Designing a minibinder against a SnoaL-like domain

A leucine on a loop, a greasy side chain with polar neighbours, is the most distinctive residue of this site on a SnoaL-like domain-containing protein from Hyphomicrobiales. The site also takes in a helix face and another, largely hydrophobic loop. The design is a helical minibinder of 79 residues. All structures and shifts in binding described here are computed, not measured.

Target sequence: MPKFSKKQWITDYLAALSKMAVGDTLSVFLHPQIEQVEFPNALTKQKTTRDLAAMLQGAEAGRKVLQGQSFEIVNYMEDDQNGALAEVIWTGKLAVPIGSLQPGDEMKAHFAWVFEFKEQKIFRQRNYDCFEPF

Starting binder: DEEESEESSSEKFLKLLEDLIFLIMFFGDVNEEELEEAEKDPEKFKEFMEEMYPSFFKNAPNFEEKYEEFKAGLDELLQ

The two are predicted to dock like this:
Amino acid sequence: MPKFSKKQWITDYLAALSKMAVGDTLSVFLHPQIEQVEFPNALTKQKTTRDLAAMLQGAEAGRKVLQGQSFEIVNYMEDDQNGALAEVIWTGKLAVPIGSLQPGDEMKAHFAWVFEFKEQKIFRQRNYDCFEPF
Amino acid sequence: DEEESEESSSEKFLKLLEDLIFLIMFFGDVNEEELEEAEKDPEKFKEFMEEMYPSFFKNAPNFEEKYEEFKAGLDELLQ
């Protein structure tokens, strides 16, 4: 009998994001009461908290500003309970200008995303996003 | 498709504004309270958009000139 795997869940979630998932295709991975926190970085001046609706709106906006994106897991760790961490290389092919980059150029970042699970869904997500220069 | 015949200065500005809004929503220097207030108050919206523009474009060619054009476009839109 297959056992719930936090690693497989996160792998599938990132694969969905790589395919620009929105709506139910994305929300299936997320607890209805999810809290996503994004800490300050090159594009986020202050700590930002999102609920499920805001995360889904962000994913829709992603389809407007990216031609595509990829998430490559380069390291993974978890505890024996509800916690996990993935280190990810993110690449986004731009549909709009950002900084010195033009549509069609690739933006690159290094993410450390911390997850907490509840009821076999992502219940908390904390994003530490380090963007390469743009 | 008649929408693609020619873009005016107003259409280019609205496209830029729409792109910036989607960038903010996706990459998110978004405080939900600030966004809600901006949507209700034209002056708050102007301040918010003027604050966010440099975060996404400060390294672009001709930034200072383009930023002044953006601010002027916001003034025209929101008068």
């Amino acid at each position: 009998m297959p056992k719930f795997s936090k690693k497989q869940w996160i792998t599938d979630y990132l694969a969905a994001l790589s395919k620009m998932a929105v709506g139910d295709t994305l929300s299936v991975f997320l607890h209805p009461q999810i809290e996503q926190v994004e800490f300050p970085n090159a594009l986020t001046k202050q700590k930002t908290t999102r609920d499920l609706a805001a995360m889904l709106q962000g994913a829709e906006a992603g389809r407007k500003v990216l031609q595509g994106q990829s998430f490559e897991i380069v390291n993974y760790m978890e505890d024996d309970q509800n916690g996990a961490l993935a280190e990810v290389i993110w690449t986004g092919k731009l549909a709009v200008p950002i900084g010195s980059l033009q549509p069609g150029d690739e933006m690159k970042a290094h993410f450390a995303w911390v997850f907490e699970f509840k009821e076999q869904k992502i219940f908390r997500q904390r994003n530490y996003d380090c963007f390469e220069p743009f | 498709d008649e929408e693609e015949s020619e873009e005016s200065s107003s259409e280019k500005f609205l496209k830029l504004l729409e792109d910036l809004i989607f960038l903010i929503m996706f990459f998110g220097d978004v405080n939900e309270e600030e966004l809600e207030e901006a949507e209700k108050d034209p002056e708050k919206f102007k301040e918010f958009m003027e604050e966010m523009y440099p975060s996404f474009f400060k390294n672009a060619p001709n930034f200072e000139e383009k930023y002044e054009e953006f601010k002027a476009g916001l003034d025209e839109l929101l008068q």

Each variant alters the working design, meaning the best binder so far.

Is the binder worse after V30L+F56V? Yes, it is predicted to bind far worse, and no reliable complex emerges. Binder Val30 has no steady contact, but Phe56 rests against target Leu43 and shares a backbone hydrogen bond with target Gly99. Losing the ring is the likelier cause, though the pair cannot be separated.

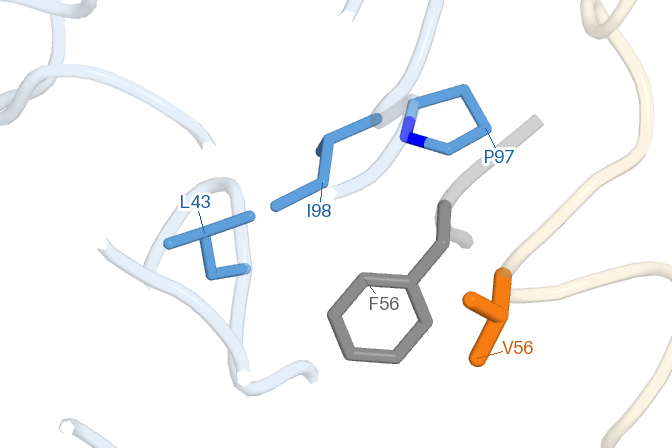
F56V beside target Leu43, Pro97 and Ile98, with the old side chain gray, the new one orange and target residues blue. The close-ups each come from a single predicted structure, whose polar contacts are dashed; the discussion ignores those that don't recur across predictions.

Should I worry that D29N might wreck binding? No, it is expected to enhance it. Binder Asp29 touches target Thr44 and Lys45 and hydrogen-bonds to the Lys45 backbone, whereas Asn29 bonds to the target's Leu43 backbone. Binder Gly28 gains a backbone bond to target Thr48, and binder Asn31 meets target Ala54. An amide can donate a hydrogen bond to a backbone carbonyl, which may suit this loop better than a carboxylate. This becomes the working design.

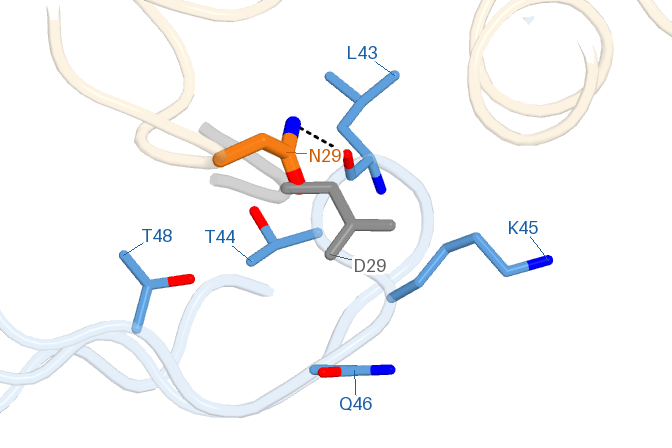
D29N beside target Leu43, Thr44, Lys45 and Thr48.

After D19N+M25I, how well does it bind? Better than before, by prediction, and both changes stay. Binder residue 19 touches target Val96 either way. Binder Met25 lies against target Gln57, while Ile25 meets target Ala61 and bonds through its backbone to target Arg50. Binder Asn29 adds a bond to the target's Lys45 backbone. The helix may seat more snugly, but neither change can be credited alone.

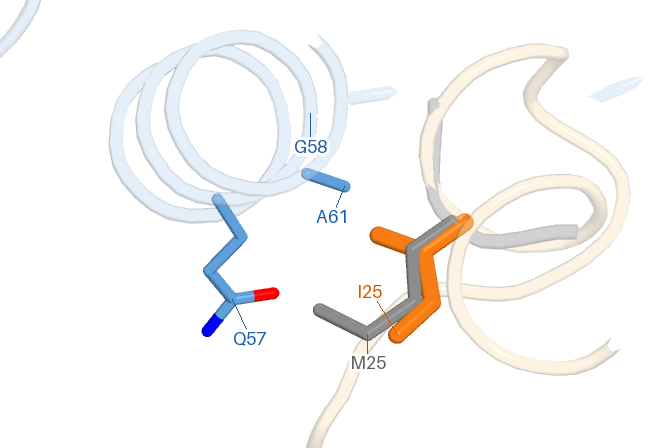
M25I beside target Gln57, Gly58 and Ala61.

Does F22I+A60K make a worse binder than the working design? Yes, modelled binding is far worse. Binder Phe22 covers target Ala61 and Lys64, and Ile22 shifts to Lys64 and Val65. Binder residue 60 only grazes the target in either form. The backbone bonds from binder Ile25 and Phe26 to target Arg50 vanish, as does binder Phe27's contact with target Phe131, suggesting that the helix has slipped.

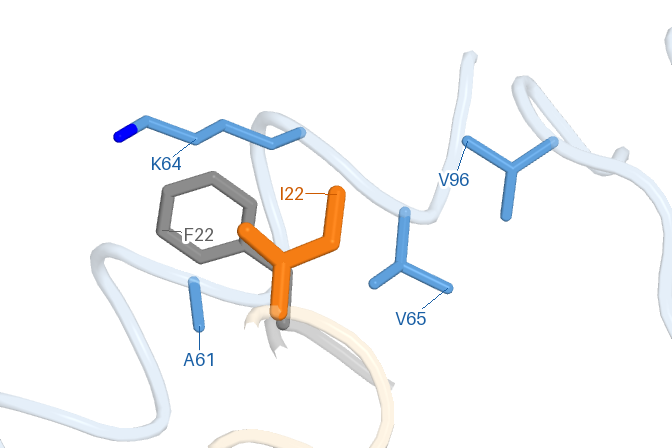
F22I beside target Ala61, Lys64 and Val65.

Is there reason to fear F26H+A60N? Yes, binding is predicted to worsen sharply, with no dependable placement of the binder. Binder Ala60 is peripheral, but Phe26 lies across target Ala61, Gly62, Val65 and Leu66. Glycine leaves room for a ring on that helix face, and the smaller, more polar histidine probably suits it poorly.

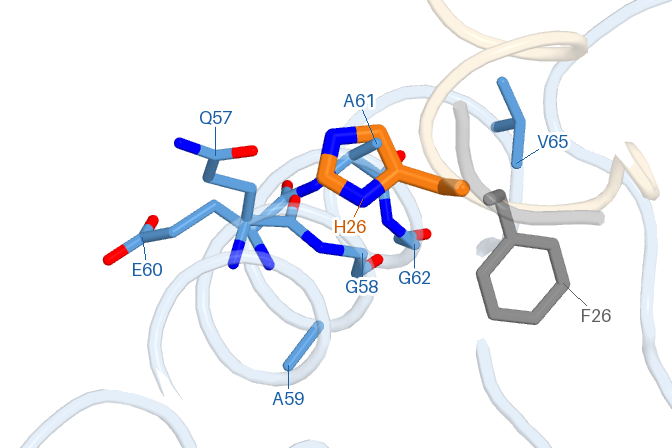
F26H, laid onto the earlier design's pose, near target Ala61, Gly62 and Val65.

How does the binder fare after E51I+S55R? Less well than before, the model predicts. Binder Glu51 lies against target Lys45, while Ile51 has no lasting contact. Binder Ser55 only brushes that loop; Arg55 reaches the lysine, and binder Met52 loses it. Although binder Phe27 gains target Met107, removing a negative charge and adding a positive one beside a lysine is plausibly costly.

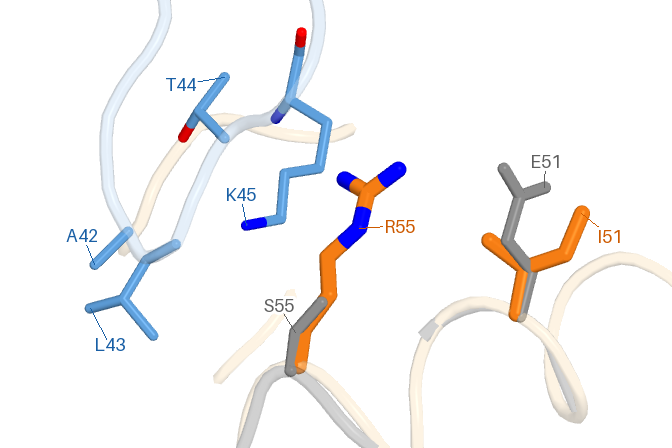
E51I+S55R beside target Ala42, Leu43, Thr44 and Lys45.

Is F27L+S55E a step down? Yes, a large one in computed binding, and the complex becomes uncertain. Binder Phe27 contacts target Leu43 and Phe131, with its backbone bonded to target Thr44. Leucine may be too small to bridge those side chains, though replacing the binder's lightly engaged Ser55 with a charge could also matter.

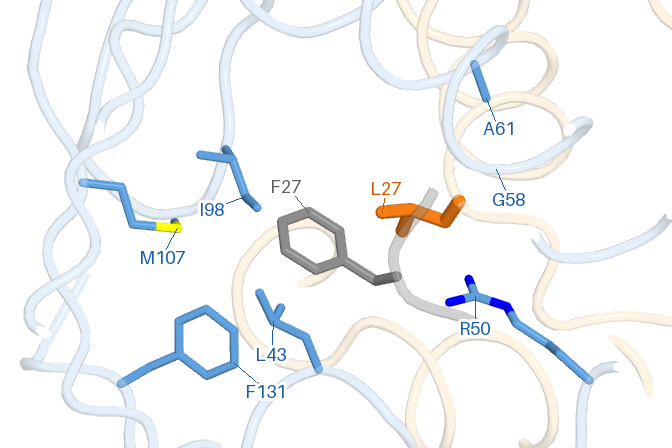
F27L, laid onto the earlier design's pose, near target Leu43, Met107 and Phe131.

Could E32K alone spoil binding? Yes, it is predicted to weaken it greatly. Binder Glu32 sits against target Gln57 and bonds to it through the backbone, while Lys32 holds no steady contact. The bonds to target Arg50 and from binder Asn29 to target Lys45 also go, although binder Phe27 gains target Met107. Reversing the charge seems to disturb the fit well beyond one residue.

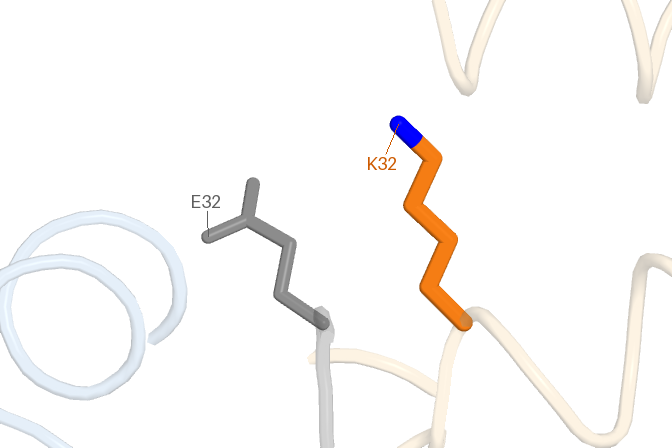
E32K, with the old binder laid onto the new pose and no target residue close enough to draw.

After S55F+N59Q, how well does it bind? Better than before in the model, so this is the new working design. Where binder Ser55 hardly reached, Phe55 covers target Ala42, Leu43, Thr44 and Lys45, and binder Glu51 forms a salt bridge with that lysine. Binder Gln59 gives up Asn59's packing and hydrogen bond with target Phe134. Better coverage of the loop may outweigh that loss, though neither change is tested alone.

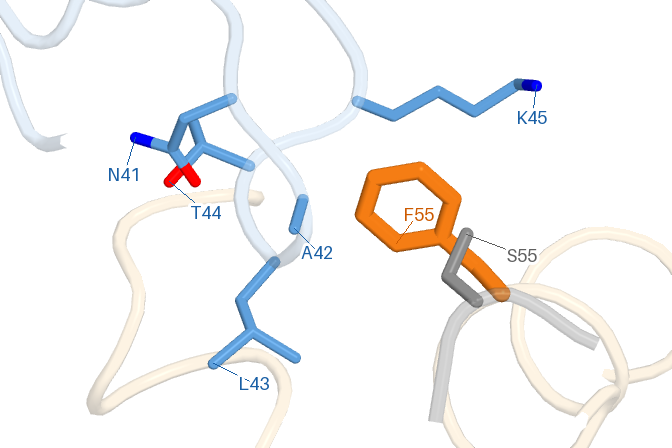
S55F beside target Ala42, Leu43, Thr44 and Lys45.

Is the binder worse after F26H+E51D? Yes, predicted binding is far worse, with no trustworthy bound structure. Histidine again replaces the binder ring lying over target Gly62 and Val65, and the shorter Asp51 may struggle to reach target Lys45. The repeated loss with His26 points toward that change.

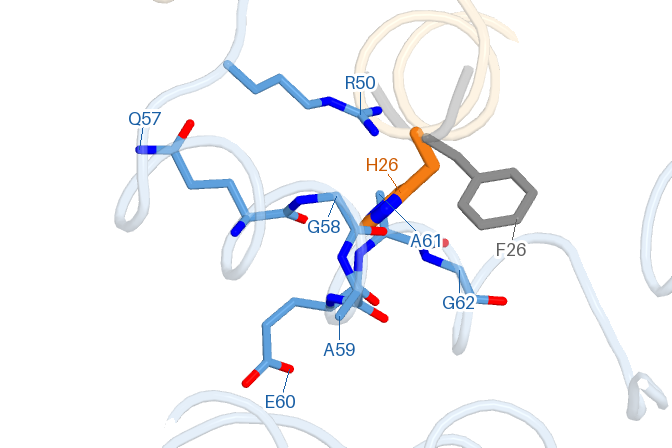
F26H, laid onto the earlier design's pose, near target Arg50, Ala61 and Gly62.

Should F22Y+F57M worry me? Yes, binding is expected to fall steeply, and the binder finds no convincing position. Tyrosine adds a hydroxyl to the ring facing target Ala61 and Lys64, while methionine replaces the ring on target Pro97. Aromatic rings pack well against proline, but this variant cannot show which change is responsible.

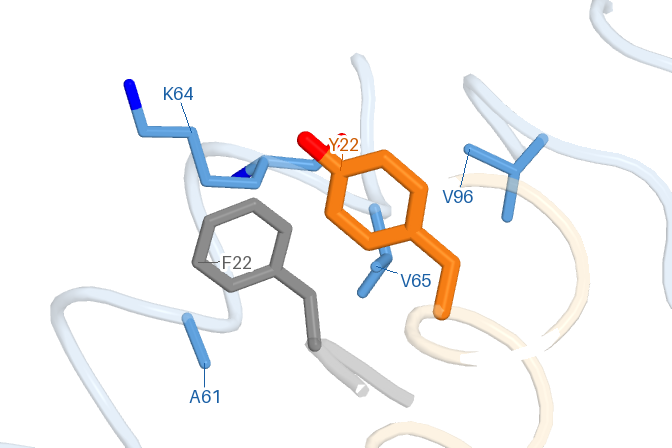
F22Y, laid onto the earlier design's pose, near target Ala61, Lys64 and Val65.

How well does it bind with L23Y+M52H? Far less well, by prediction, and the new contacts are uncertain. Binder Leu23 nestles among target Val65, Val96 and Ile98, where tyrosine may be too bulky. Binder Met52's packing against target Lys45 may suffer too.

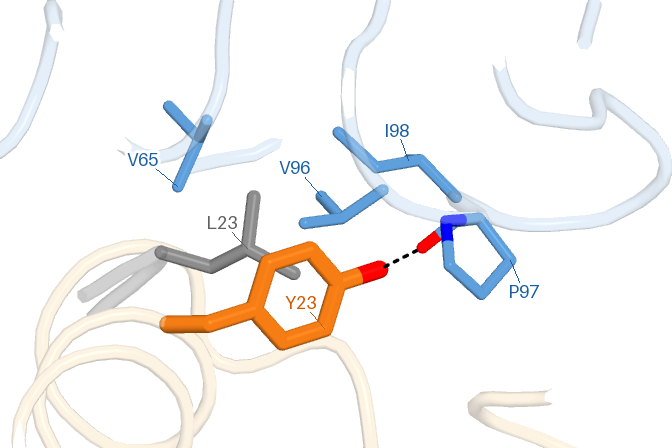
L23Y beside target Val65, Val96 and Ile98.

Does L23Q+F27M leave a poorer binder? Yes, a much poorer one in the model, without a reliable complex. Glutamine puts a polar group where binder Leu23 meets hydrophobic side chains, and methionine removes the ring touching target Leu43 and Phe131. Either could explain the loss.

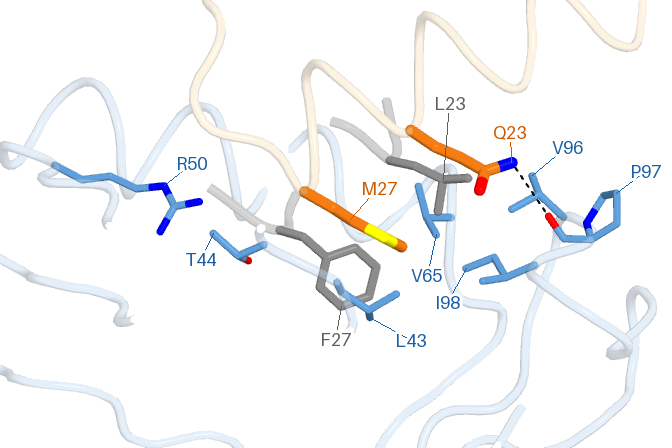
L23Q+F27M beside target Leu43, Val65, Val96 and Ile98.

Might N29D+E32Q wreck binding? Yes, it is predicted to worsen it severely. Binder Asp29 merely skims the target loop where Asn29 bonded to the Leu43 and Lys45 backbone, and binder Gln32 loses target Gln57. Backbone bonds to target Thr48 and Arg50 disappear as well. This agrees with the single changes, which favored Asn29 and Glu32.

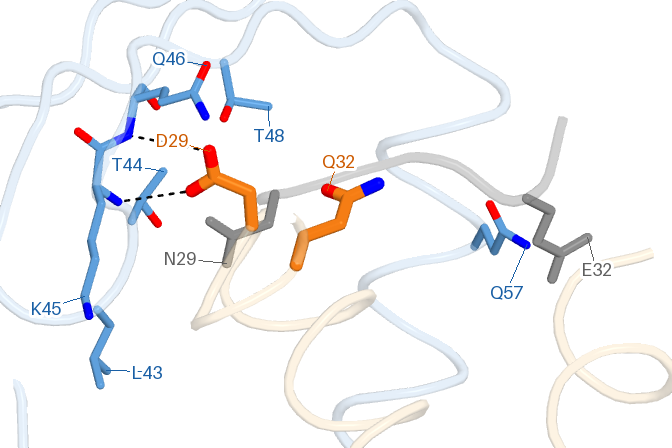
N29D+E32Q beside target Leu43, Lys45, Thr48 and Gln57.

What happens to binding after F22Y+F55L? It is predicted to improve, and both changes join the working design. Binder Tyr22 keeps target Ala61 and Lys64. Binder Leu55 holds target Ala42 and Leu43 but releases Thr44 and Lys45, while binder Gln59 settles against target Phe134. These contacts do not clearly explain the gain. Tyrosine is tolerated here, which casts suspicion on F57M in the earlier pairing.

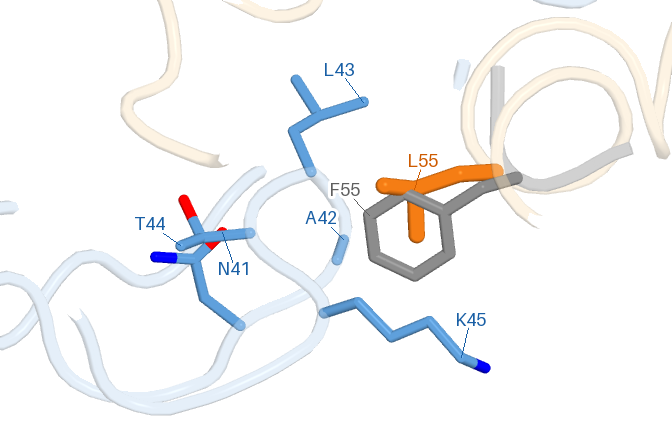
F55L beside target Ala42, Leu43, Thr44 and Lys45.

Is the binder worse after F57M+E76K? Yes, computed binding is far worse, and no clear pose remains. Binder Glu76 has no steady target contact, whereas Phe57 rests on target Pro97. Both variants carrying Met57 fare badly, so the missing ring is the likeliest cause.

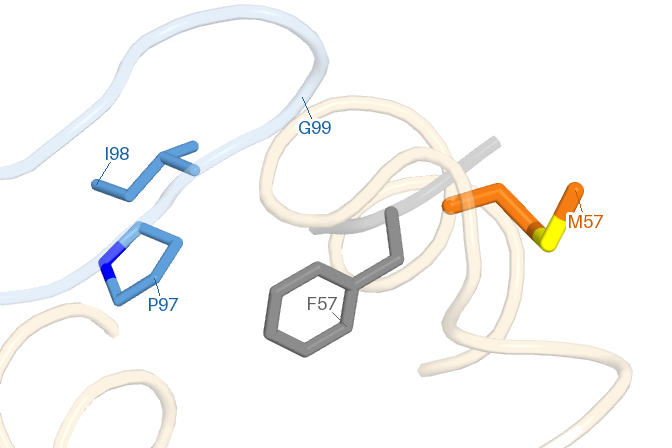
F57M, laid onto the earlier design's pose, near target Pro97, Ile98 and Gly99.

The best design overall carries D19N+F22Y+M25I+D29N+S55L+N59Q. It is predicted to bind far better than the start, with a confidently modelled interface.

Final binder: DEEESEESSSEKFLKLLENLIYLIIFFGNVNEEELEEAEKDPEKFKEFMEEMYPLFFKQAPNFEEKYEEFKAGLDELLQ

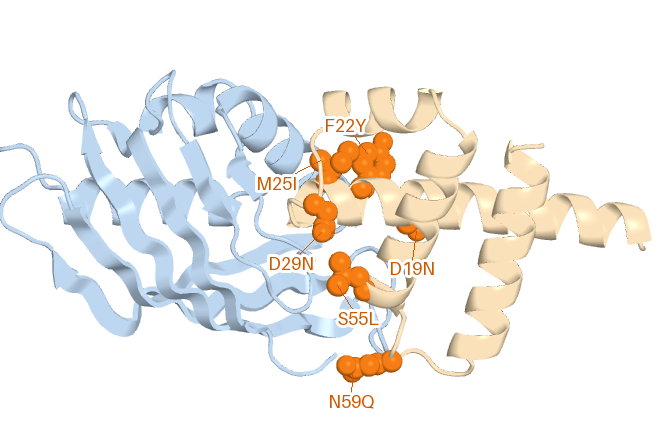
The whole final complex, with the target pale blue, the binder pale orange and side chains that differ from the start as orange spheres.

What does this target want from a binder? The predictions favor a hydrophobic core: binder Phe26 over target Gly62 and Val65, binder Leu23 among target Val65, Val96 and Ile98, and binder Phe27 against target Leu43 and Phe131. Around it they favor a ring at binder position 22, either Phe or Tyr, along with Phe56 on target Leu43, Phe57 on target Pro97, and a hydrophobic residue such as Leu at binder position 55.

At the polar edge, they favor binder Asn29 for bonding to the target's loop backbone, Glu32 by target Gln57 and Glu51 by target Lys45. Binder Asn19 and Ile25 are favored as a pair, with backbone bonds from binder positions 25 and 26 to target Arg50. The predictions argue against replacing the rings with smaller or non-aromatic side chains, placing bulky or polar groups at binder position 23, an acid at 29, or positive charge at 32 or beside target Lys45. Most of these preferences are inferred from paired changes, and only positions 29 and 32 are tested alone.